Student: The target is peptidoglycan-associated lipoprotein from Mesorhizobium japonicum: CASKKTPNNAADLGLNGAGAATPGSAQDFTVNIGDRIFFDTDSSSIRADAQTTLARQAQWLNQYKQYAIVVEGHADERGTREYNLALGARRAAAARDFLVSKGVASSRLKTISYGKERPVAVCDDISCWSQNRRAVTTLSGAGS

The starting antibody Fv has heavy (HC) and light (LC) chains, each numbered sequentially: VH: QITLKESGPTLVKPTQTLTLTCTFSGFSLSESSQGVSWIRQPPGKALEWLASIYLDDFKAYNPSLKSRLTVTKDTSKNQVVLTMTNMDPVDTATYYCARDRHSYFAYWGQGTLVTVSS VL: DIQMTQSPSSLSTSVGDRVTITCRASQDINRFLAWYQQKPGKAPKLLIYDASKLQSGVASRFSGSGSGTDFTFTISSLQPEDVATYFCQQYDSFPLTFGQGTKLEIK

Modelled complex:
Amino acid sequence: CASKKTPNNAADLGLNGAGAATPGSAQDFTVNIGDRIFFDTDSSSIRADAQTTLARQAQWLNQYKQYAIVVEGHADERGTREYNLALGARRAAAARDFLVSKGVASSRLKTISYGKERPVAVCDDISCWSQNRRAVTTLSGAGS
Amino acid sequence: QITLKESGPTLVKPTQTLTLTCTFSGFSLSESSQGVSWIRQPPGKALEWLASIYLDDFKAYNPSLKSRLTVTKDTSKNQVVLTMTNMDPVDTATYYCARDRHSYFAYWGQGTLVTVSS
Amino acid sequence: DIQMTQSPSSLSTSVGDRVTITCRASQDINRFLAWYQQKPGKAPKLLIYDASKLQSGVASRFSGSGSGTDFTFTISSLQPEDVATYFCQQYDSFPLTFGQGTKLEIK
């Protein structure tokens, strides 16, 4: 099981350097806002914790409008490749739709699904599967 | 307790459309990770997967038969319906529905033999 | 389409013997392979999933191994009630495909 905290010498055990990123940079987004949300098994419904994260993402994206956005959908390994490609697409679309509902211009948003083909953790149990069931908000086009 | 049962005609003439209903209990297609698949087996031959349908209305069809197959669901009745057009004697088989969770099948209906003949 | 090839197509052996059946996939399917037992007039019964995991309620004399393209199903000590046809099935990708089966008989 992957139950360890990310330890450093900081008492909060948050990410070291979490406040150091330049406001409006991609690192600021990843570290201070959080670039990803997670799903329950075979679900594309946006959980309450994910709604909080997406709302913060939307606020940031509305402040820093220079970025084009790609929302990636992902799944764990269970089920066929094609089922998981479709599930990833629904996850990406659900996350995108939430961002739009919070005022992010739809013209800035694209979606892609990687299904189960881009795992962040590989093992045959819940500790890996839970990390793979995700949607990731990625940024592009800075300064253009 | 999960159970499934196939119902529909047992004799069909060539060119006619076959409609089979799978009625199930002990799980719901309104719950995540649940699906129903249709599999057939000609007498004495290998199993052949036909179609699957899941909660999010994701559907998959055997590509060799895709133009002839339609799968639909009625979640409130716990039913899945398979329609297969232009039946031919080669389609004579036992037709099964099975609970699909992650695309392998722990629970099967008893099967129904469908004979296609003039 | 992923073709599943079983070997042998039939097998006749004695009670108490070790039985081995193989299944080869035409491409890498990781561990996403199931084994089924089917008796005449009955629906298949799931024995093994994810190549090696025993389904609940299935006797421990049944086992499976392998990954990638080569898979093995074993009955450690054949019992009279094990007379049946055995199939593999891959579920890495649609269309879902089954092996042609191995008919197991007792001498």

Tutor: All structures and effects on binding here are computed, not measured.

Student: Does LC Y91H hurt or help binding?

Tutor: Neither, by prediction. Tyrosine and histidine alike only graze target G79 and T80, so there seems little to gain or lose. The starting design remains the incumbent, the best so far, on which each variant is built.

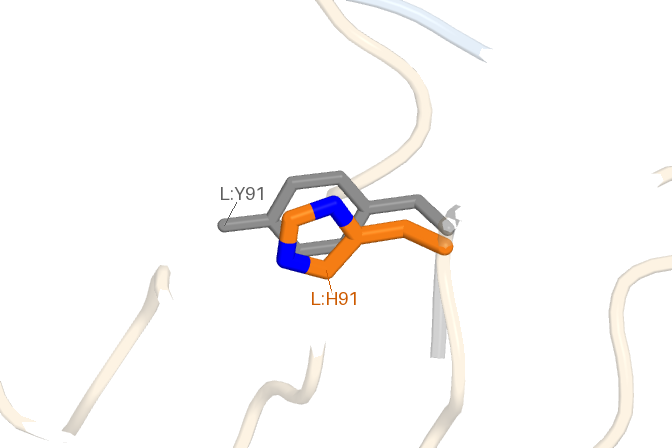
LC Y91H, with the old side chain gray and the new orange; target residues, blue in other close-ups, are too distant to appear. Only one of the repeated predictions is pictured each time, with dashes for its possible hydrogen bonds; the text counts only contacts that most of the models share.

Student: After HC S33Y, how well does the antibody bind?

Tutor: About as well as before, the prediction says. Serine rests against target D42, and tyrosine extends that contact to T41 and S43. Covering more of this loop apparently adds little, and serine stays.

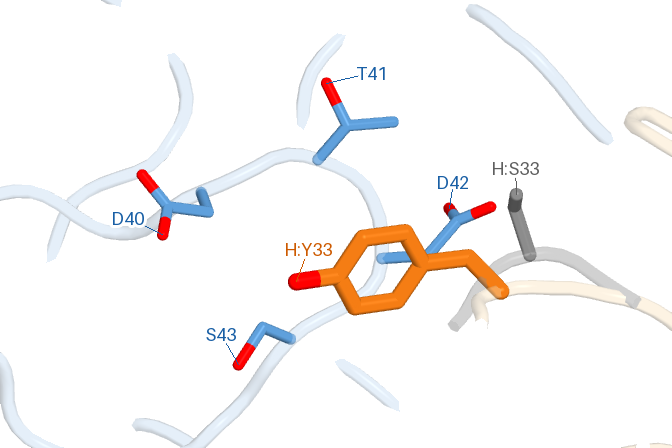
HC S33Y beside target D40, T41, D42 and S43.

Student: What do HC F58H and HC H102Y together do to binding?

Tutor: Predicted binding becomes weaker, so the pair is dropped. In CDR-H2, HC F58 lies against Y83 and A86 on a target helix, whereas the smaller, more polar histidine keeps only Y83. In CDR-H3, tyrosine retains histidine's packing against target R78 and adds a hydrogen bond to it. This variant alone cannot separate their effects.

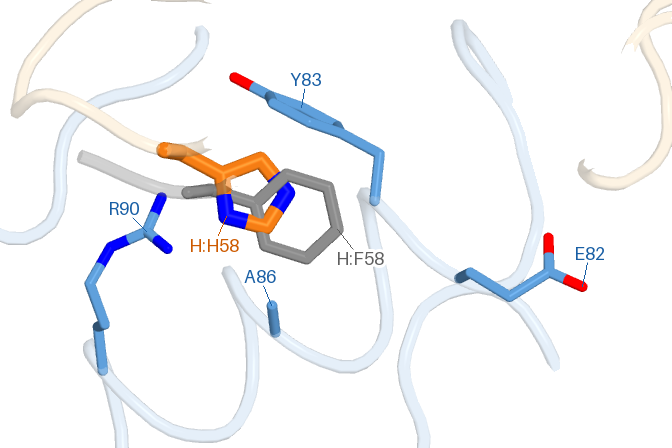
HC F58H with target E82, Y83, A86 and R90.

Student: Is HC H102Y alone a gain-of-affinity replacement?

Tutor: Yes, predicted affinity improves, and this becomes the incumbent. Where histidine simply leans on target R78, tyrosine also hydrogen-bonds to it and reaches G79. The longer, hydroxyl-tipped side chain seems to fit this loop better. That implicates HC F58H in the previous loss, perhaps because the helix favors a hydrophobic ring.

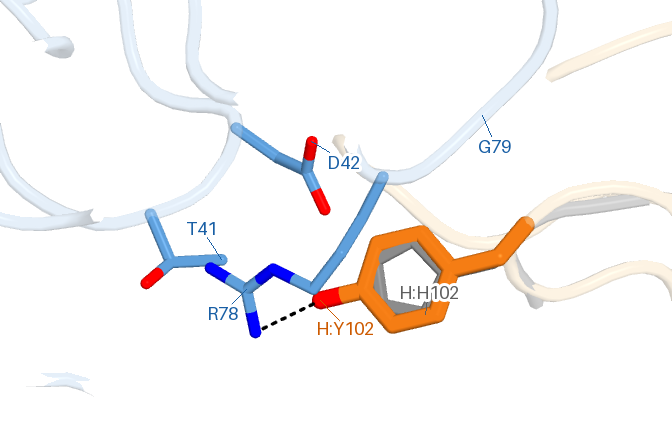
HC H102Y among target T41, D42, R78 and G79.

Student: With HC Y102 carried forward, does LC D92Q help or hurt?

Tutor: Neither, in the prediction, so aspartate stays. In CDR-L3, it forms salt bridges with target R81 and K116. Glutamine gives those up, but keeps the packing and backbone hydrogen bond with R81 and hydrogen-bonds to K116. A neutral polar group can apparently stand in for the charge.

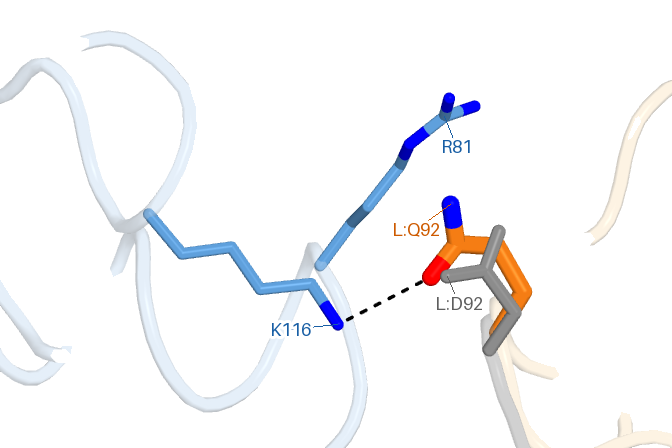
LC D92Q facing target R81 and K116.

Student: How well does it bind after HC Y54L with LC F94Y?

Tutor: It is expected to bind about as well as the incumbent, and neither is kept. Leucine at HC 54 touches target Y83 as tyrosine does. Either ring at LC 94 sits against target T80 and E82, with a backbone hydrogen bond to E82. Preserving these contacts may explain the tie.

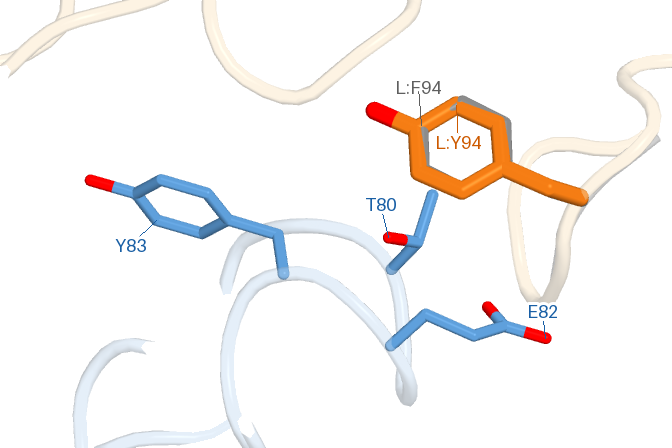
LC F94Y near target T80, E82 and Y83.

Student: What is the consequence of HC Y102Q with LC D92H?

Tutor: Predicted binding becomes much weaker, and the incumbent stands. The original residues engage target R78 and G79 from HC 102, and R81 and K116 from LC 92. The variant cannot be placed reliably on the target, so its contacts are unknown, and neither replacement can be singled out.

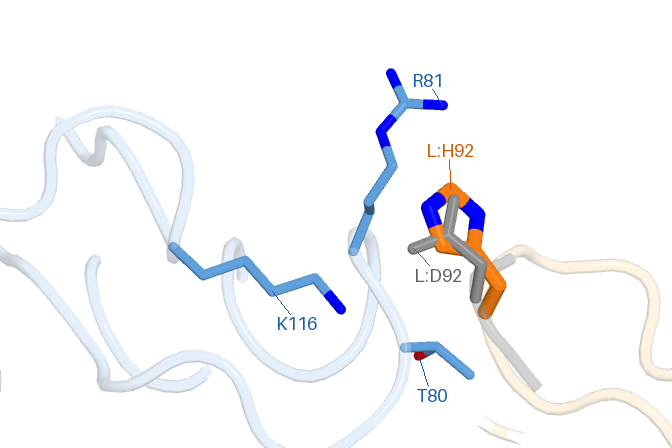
LC D92H with target T80, R81 and K116.

Student: Do HC S33H and LC R31K together raise affinity?

Tutor: Yes, computed affinity improves, and both enter the incumbent. In CDR-H1, serine contacts only target D42. Histidine still touches D42, but also lies against target Y83, bonds to it through the backbone, and hydrogen-bonds to N84 and the backbone of R78. In CDR-L1, lysine keeps arginine's salt bridges to target E77 and D124. A compact polar ring linking loop and helix looks the likelier source of the gain, though it is not isolated. Meanwhile, HC Y102 loses its hydrogen bond to target R78.

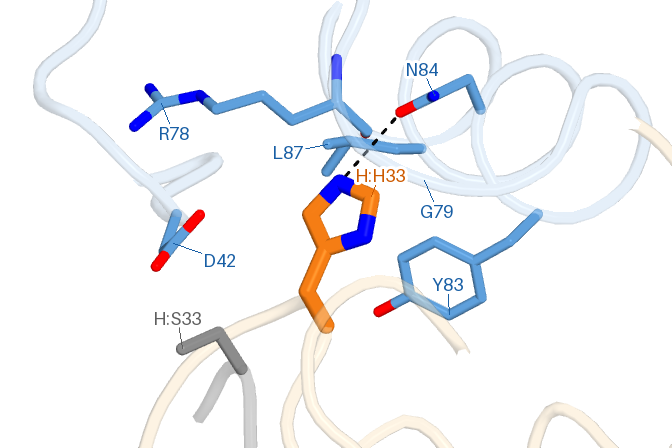
HC S33H amid target D42, R78, G79, Y83, N84 and L87.

Student: Does HC H33Y with LC F94Y hurt or help?

Tutor: It is predicted to hurt, so both are discarded. Tyrosine at HC 33 contacts target D42 and S43, abandoning histidine's links to R78, Y83 and N84. LC 94 keeps its contacts with target T80 and E82. I suspect the lost histidine, since LC F94Y is tolerated in the earlier pairing.

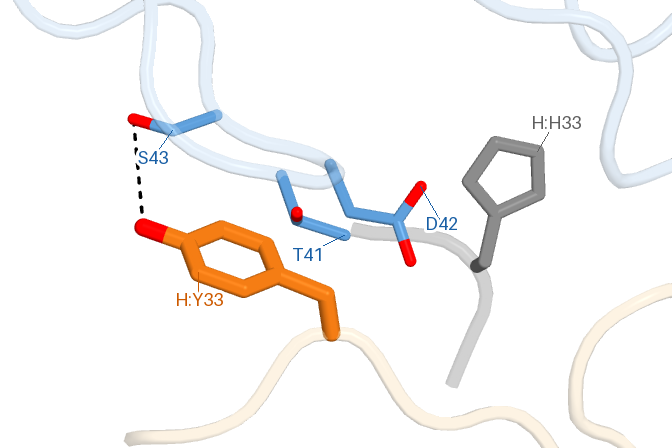
HC H33Y by target T41, D42 and S43, with the old binder laid onto the new pose.

Student: After LC K31N and LC S93K, how well does it bind?

Tutor: Far less well, by prediction, and neither is kept. Asparagine at LC 31 loses lysine's salt bridges to target E77 and D124 and finds no stable partner. Lysine at LC 93 trades serine's hydrogen bond to target E82 for contact with R81. Removing a positive charge from an acidic patch could be costly, as could putting one beside an arginine.

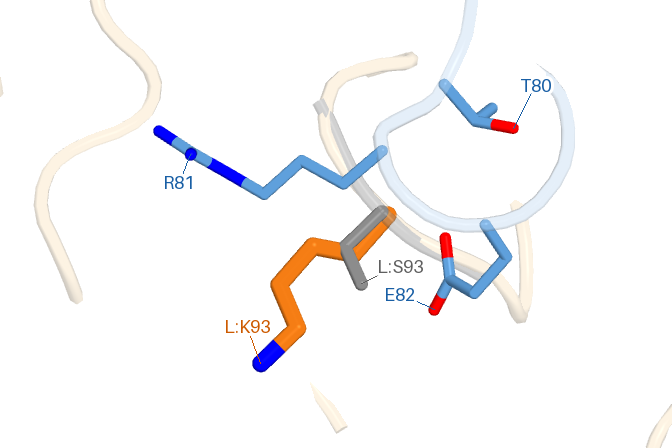
LC S93K alongside target T80, R81 and E82.

Student: What effect do HC L55K and HC Y102H have?

Tutor: Modelled binding weakens, so the incumbent stays. Leucine at HC 55 has no lasting contact, and lysine only brushes target D42. The incumbent's HC Y102 hydrogen-bonds to target D42 and packs against D42, R78 and G79, while histidine keeps only R78. That agrees with the earlier preference for tyrosine, although the lysine may contribute.

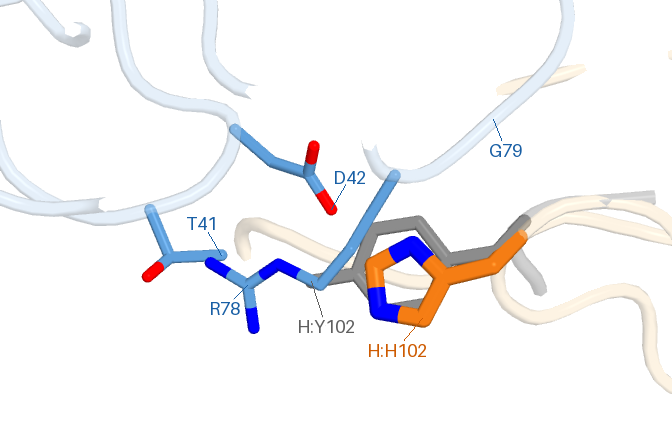
HC Y102H near target T41, D42, R78 and G79.

Student: Is LC D92Y a gain-of-affinity replacement?

Tutor: No, it sharply reduces predicted affinity and is dropped. Tyrosine still touches and hydrogen-bonds to target R81, but the salt bridges to R81 and K116 disappear. Elsewhere, HC D56 loses contacts with target Y83 and R90. Since glutamine is tolerated at LC 92, lost charge alone is an unlikely explanation. The ring's bulk, or its failure to engage target K116, may matter more.

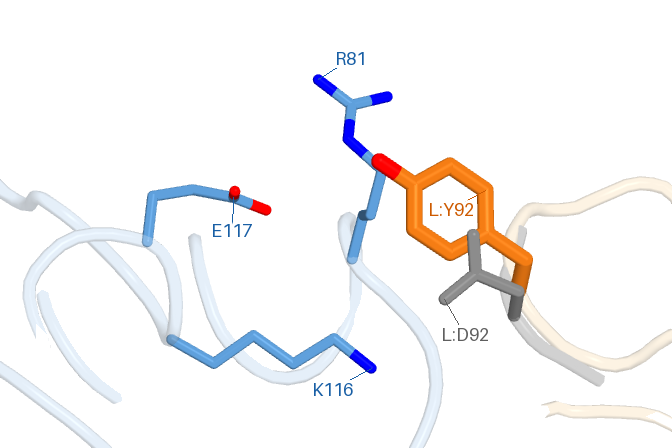
LC D92Y with target R81, K116 and E117.

Student: Does HC S32D with LC F94E help or hurt?

Tutor: It hurts predicted binding, and neither carries forward. Aspartate at HC 32 keeps serine's packing against target D42 and L87, adding a salt bridge to R90 and a hydrogen bond to the S44 backbone, while HC D56 loses contacts with target Y83 and R90. Glutamate at LC 94 loses phenylalanine's contact with target T80 and puts negative charge beside E82. That repulsion may outweigh any gain, but the effects are not separated.

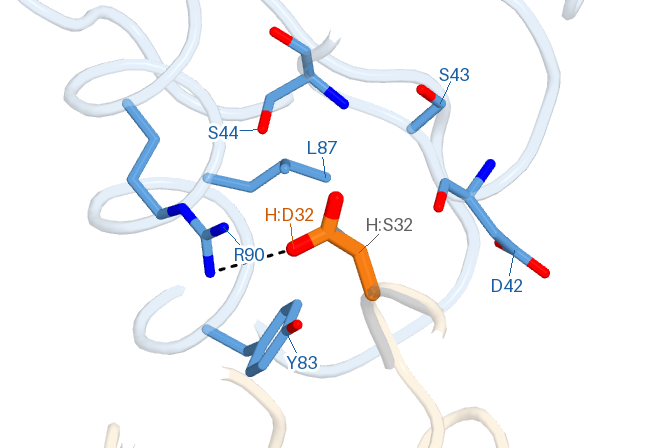
HC S32D among target D42, S43, S44, Y83, L87 and R90.

Student: How well does it bind after LC S93R?

Tutor: About as well as before, as modelled, so serine stays. Arginine gives up the hydrogen bond to target E82 and sits near the positive R81, at no evident cost. This points toward LC K31N as the cause of the large loss when paired with LC S93K, though arginine is an imperfect proxy for lysine.

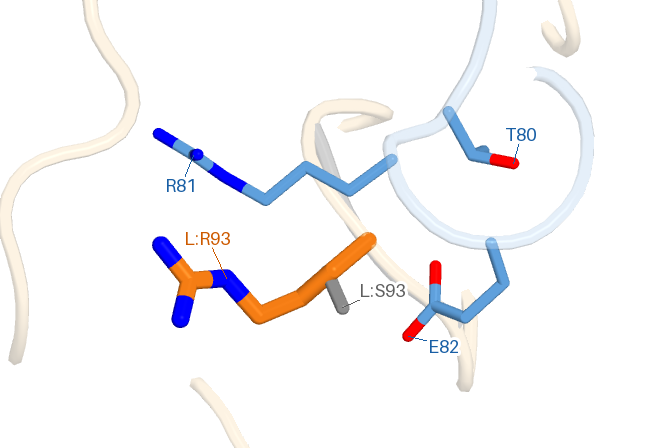
LC S93R beside target T80, R81 and E82.

Student: What consequence does HC S32N have?

Tutor: Essentially none for predicted binding, and it is not kept. Asparagine preserves serine's contacts with target D42 and L87 and adds hydrogen bonds to Y83 and R90. However, HC D56 loses contacts with that same Y83 and R90, so the changes may cancel.

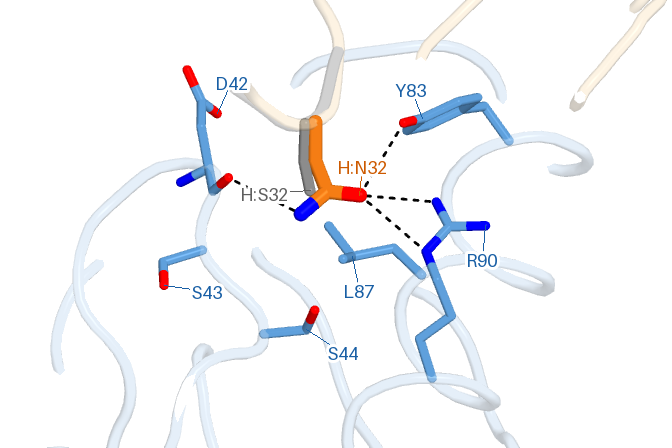
HC S32N with target D42, S43, S44, Y83, L87 and R90.

Student: Does HC S32E bring a gain in affinity?

Tutor: Yes, predicted affinity improves slightly, making this the incumbent. Like serine, glutamate touches target D42 and L87 and pairs backbones with D42. It adds contact with target S43, hydrogen bonds to S44 and Y83, and a salt bridge to R90. HC D56 lets go of target Y83 but still packs against R90, which it does not in the aspartate and asparagine variants. The longer side chain may let both acids share that arginine.

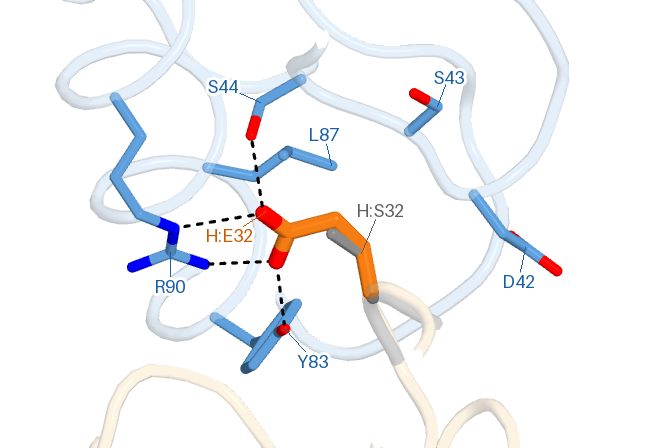
HC S32E amid target D42, S43, S44, Y83, L87 and R90.

Student: Which design is best overall?

Tutor: The one carrying HC S32E, HC S33H, HC H102Y and LC R31K. It is predicted to bind far better than the start, with a confidently modelled interface: VH: QITLKESGPTLVKPTQTLTLTCTFSGFSLSEEHQGVSWIRQPPGKALEWLASIYLDDFKAYNPSLKSRLTVTKDTSKNQVVLTMTNMDPVDTATYYCARDRYSYFAYWGQGTLVTVSS VL: DIQMTQSPSSLSTSVGDRVTITCRASQDINKFLAWYQQKPGKAPKLLIYDASKLQSGVASRFSGSGSGTDFTFTISSLQPEDVATYFCQQYDSFPLTFGQGTKLEIK

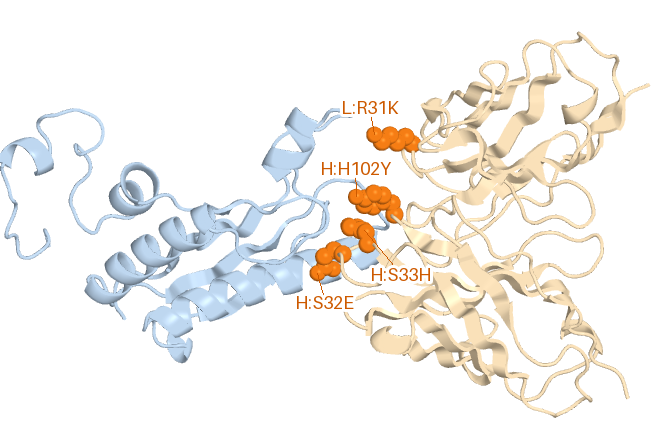
The final complex, with the target pale blue, the binder pale orange and side chains that differ from the start as orange spheres.

Student: What does this target want from a binder?

Tutor: The predictions favor a heavy chain that ties the target's loops to its helix. That means histidine at HC 33 for target R78, Y83 and N84, tyrosine at HC 102 for target D42, R78 and G79, and, by a small margin, glutamate at HC 32 joining HC D56 at target R90. Phenylalanine at HC 58 appears to suit target Y83 and A86.

On the light chain, they favor a positive residue at LC 31 for target E77 and D124, aspartate or glutamine at LC 92 for target R81 and K116, and an aromatic ring at LC 94 against target T80 and E82. LC 91, LC 93 and HC 54 look more forgiving.

They argue against tyrosine at LC 92. Less directly, from paired replacements, they also discourage removing the charge at LC 31, placing an acid at LC 94, or making HC 58 polar. Extra contacts alone do not ensure better predicted binding, especially when a neighbor loses its own.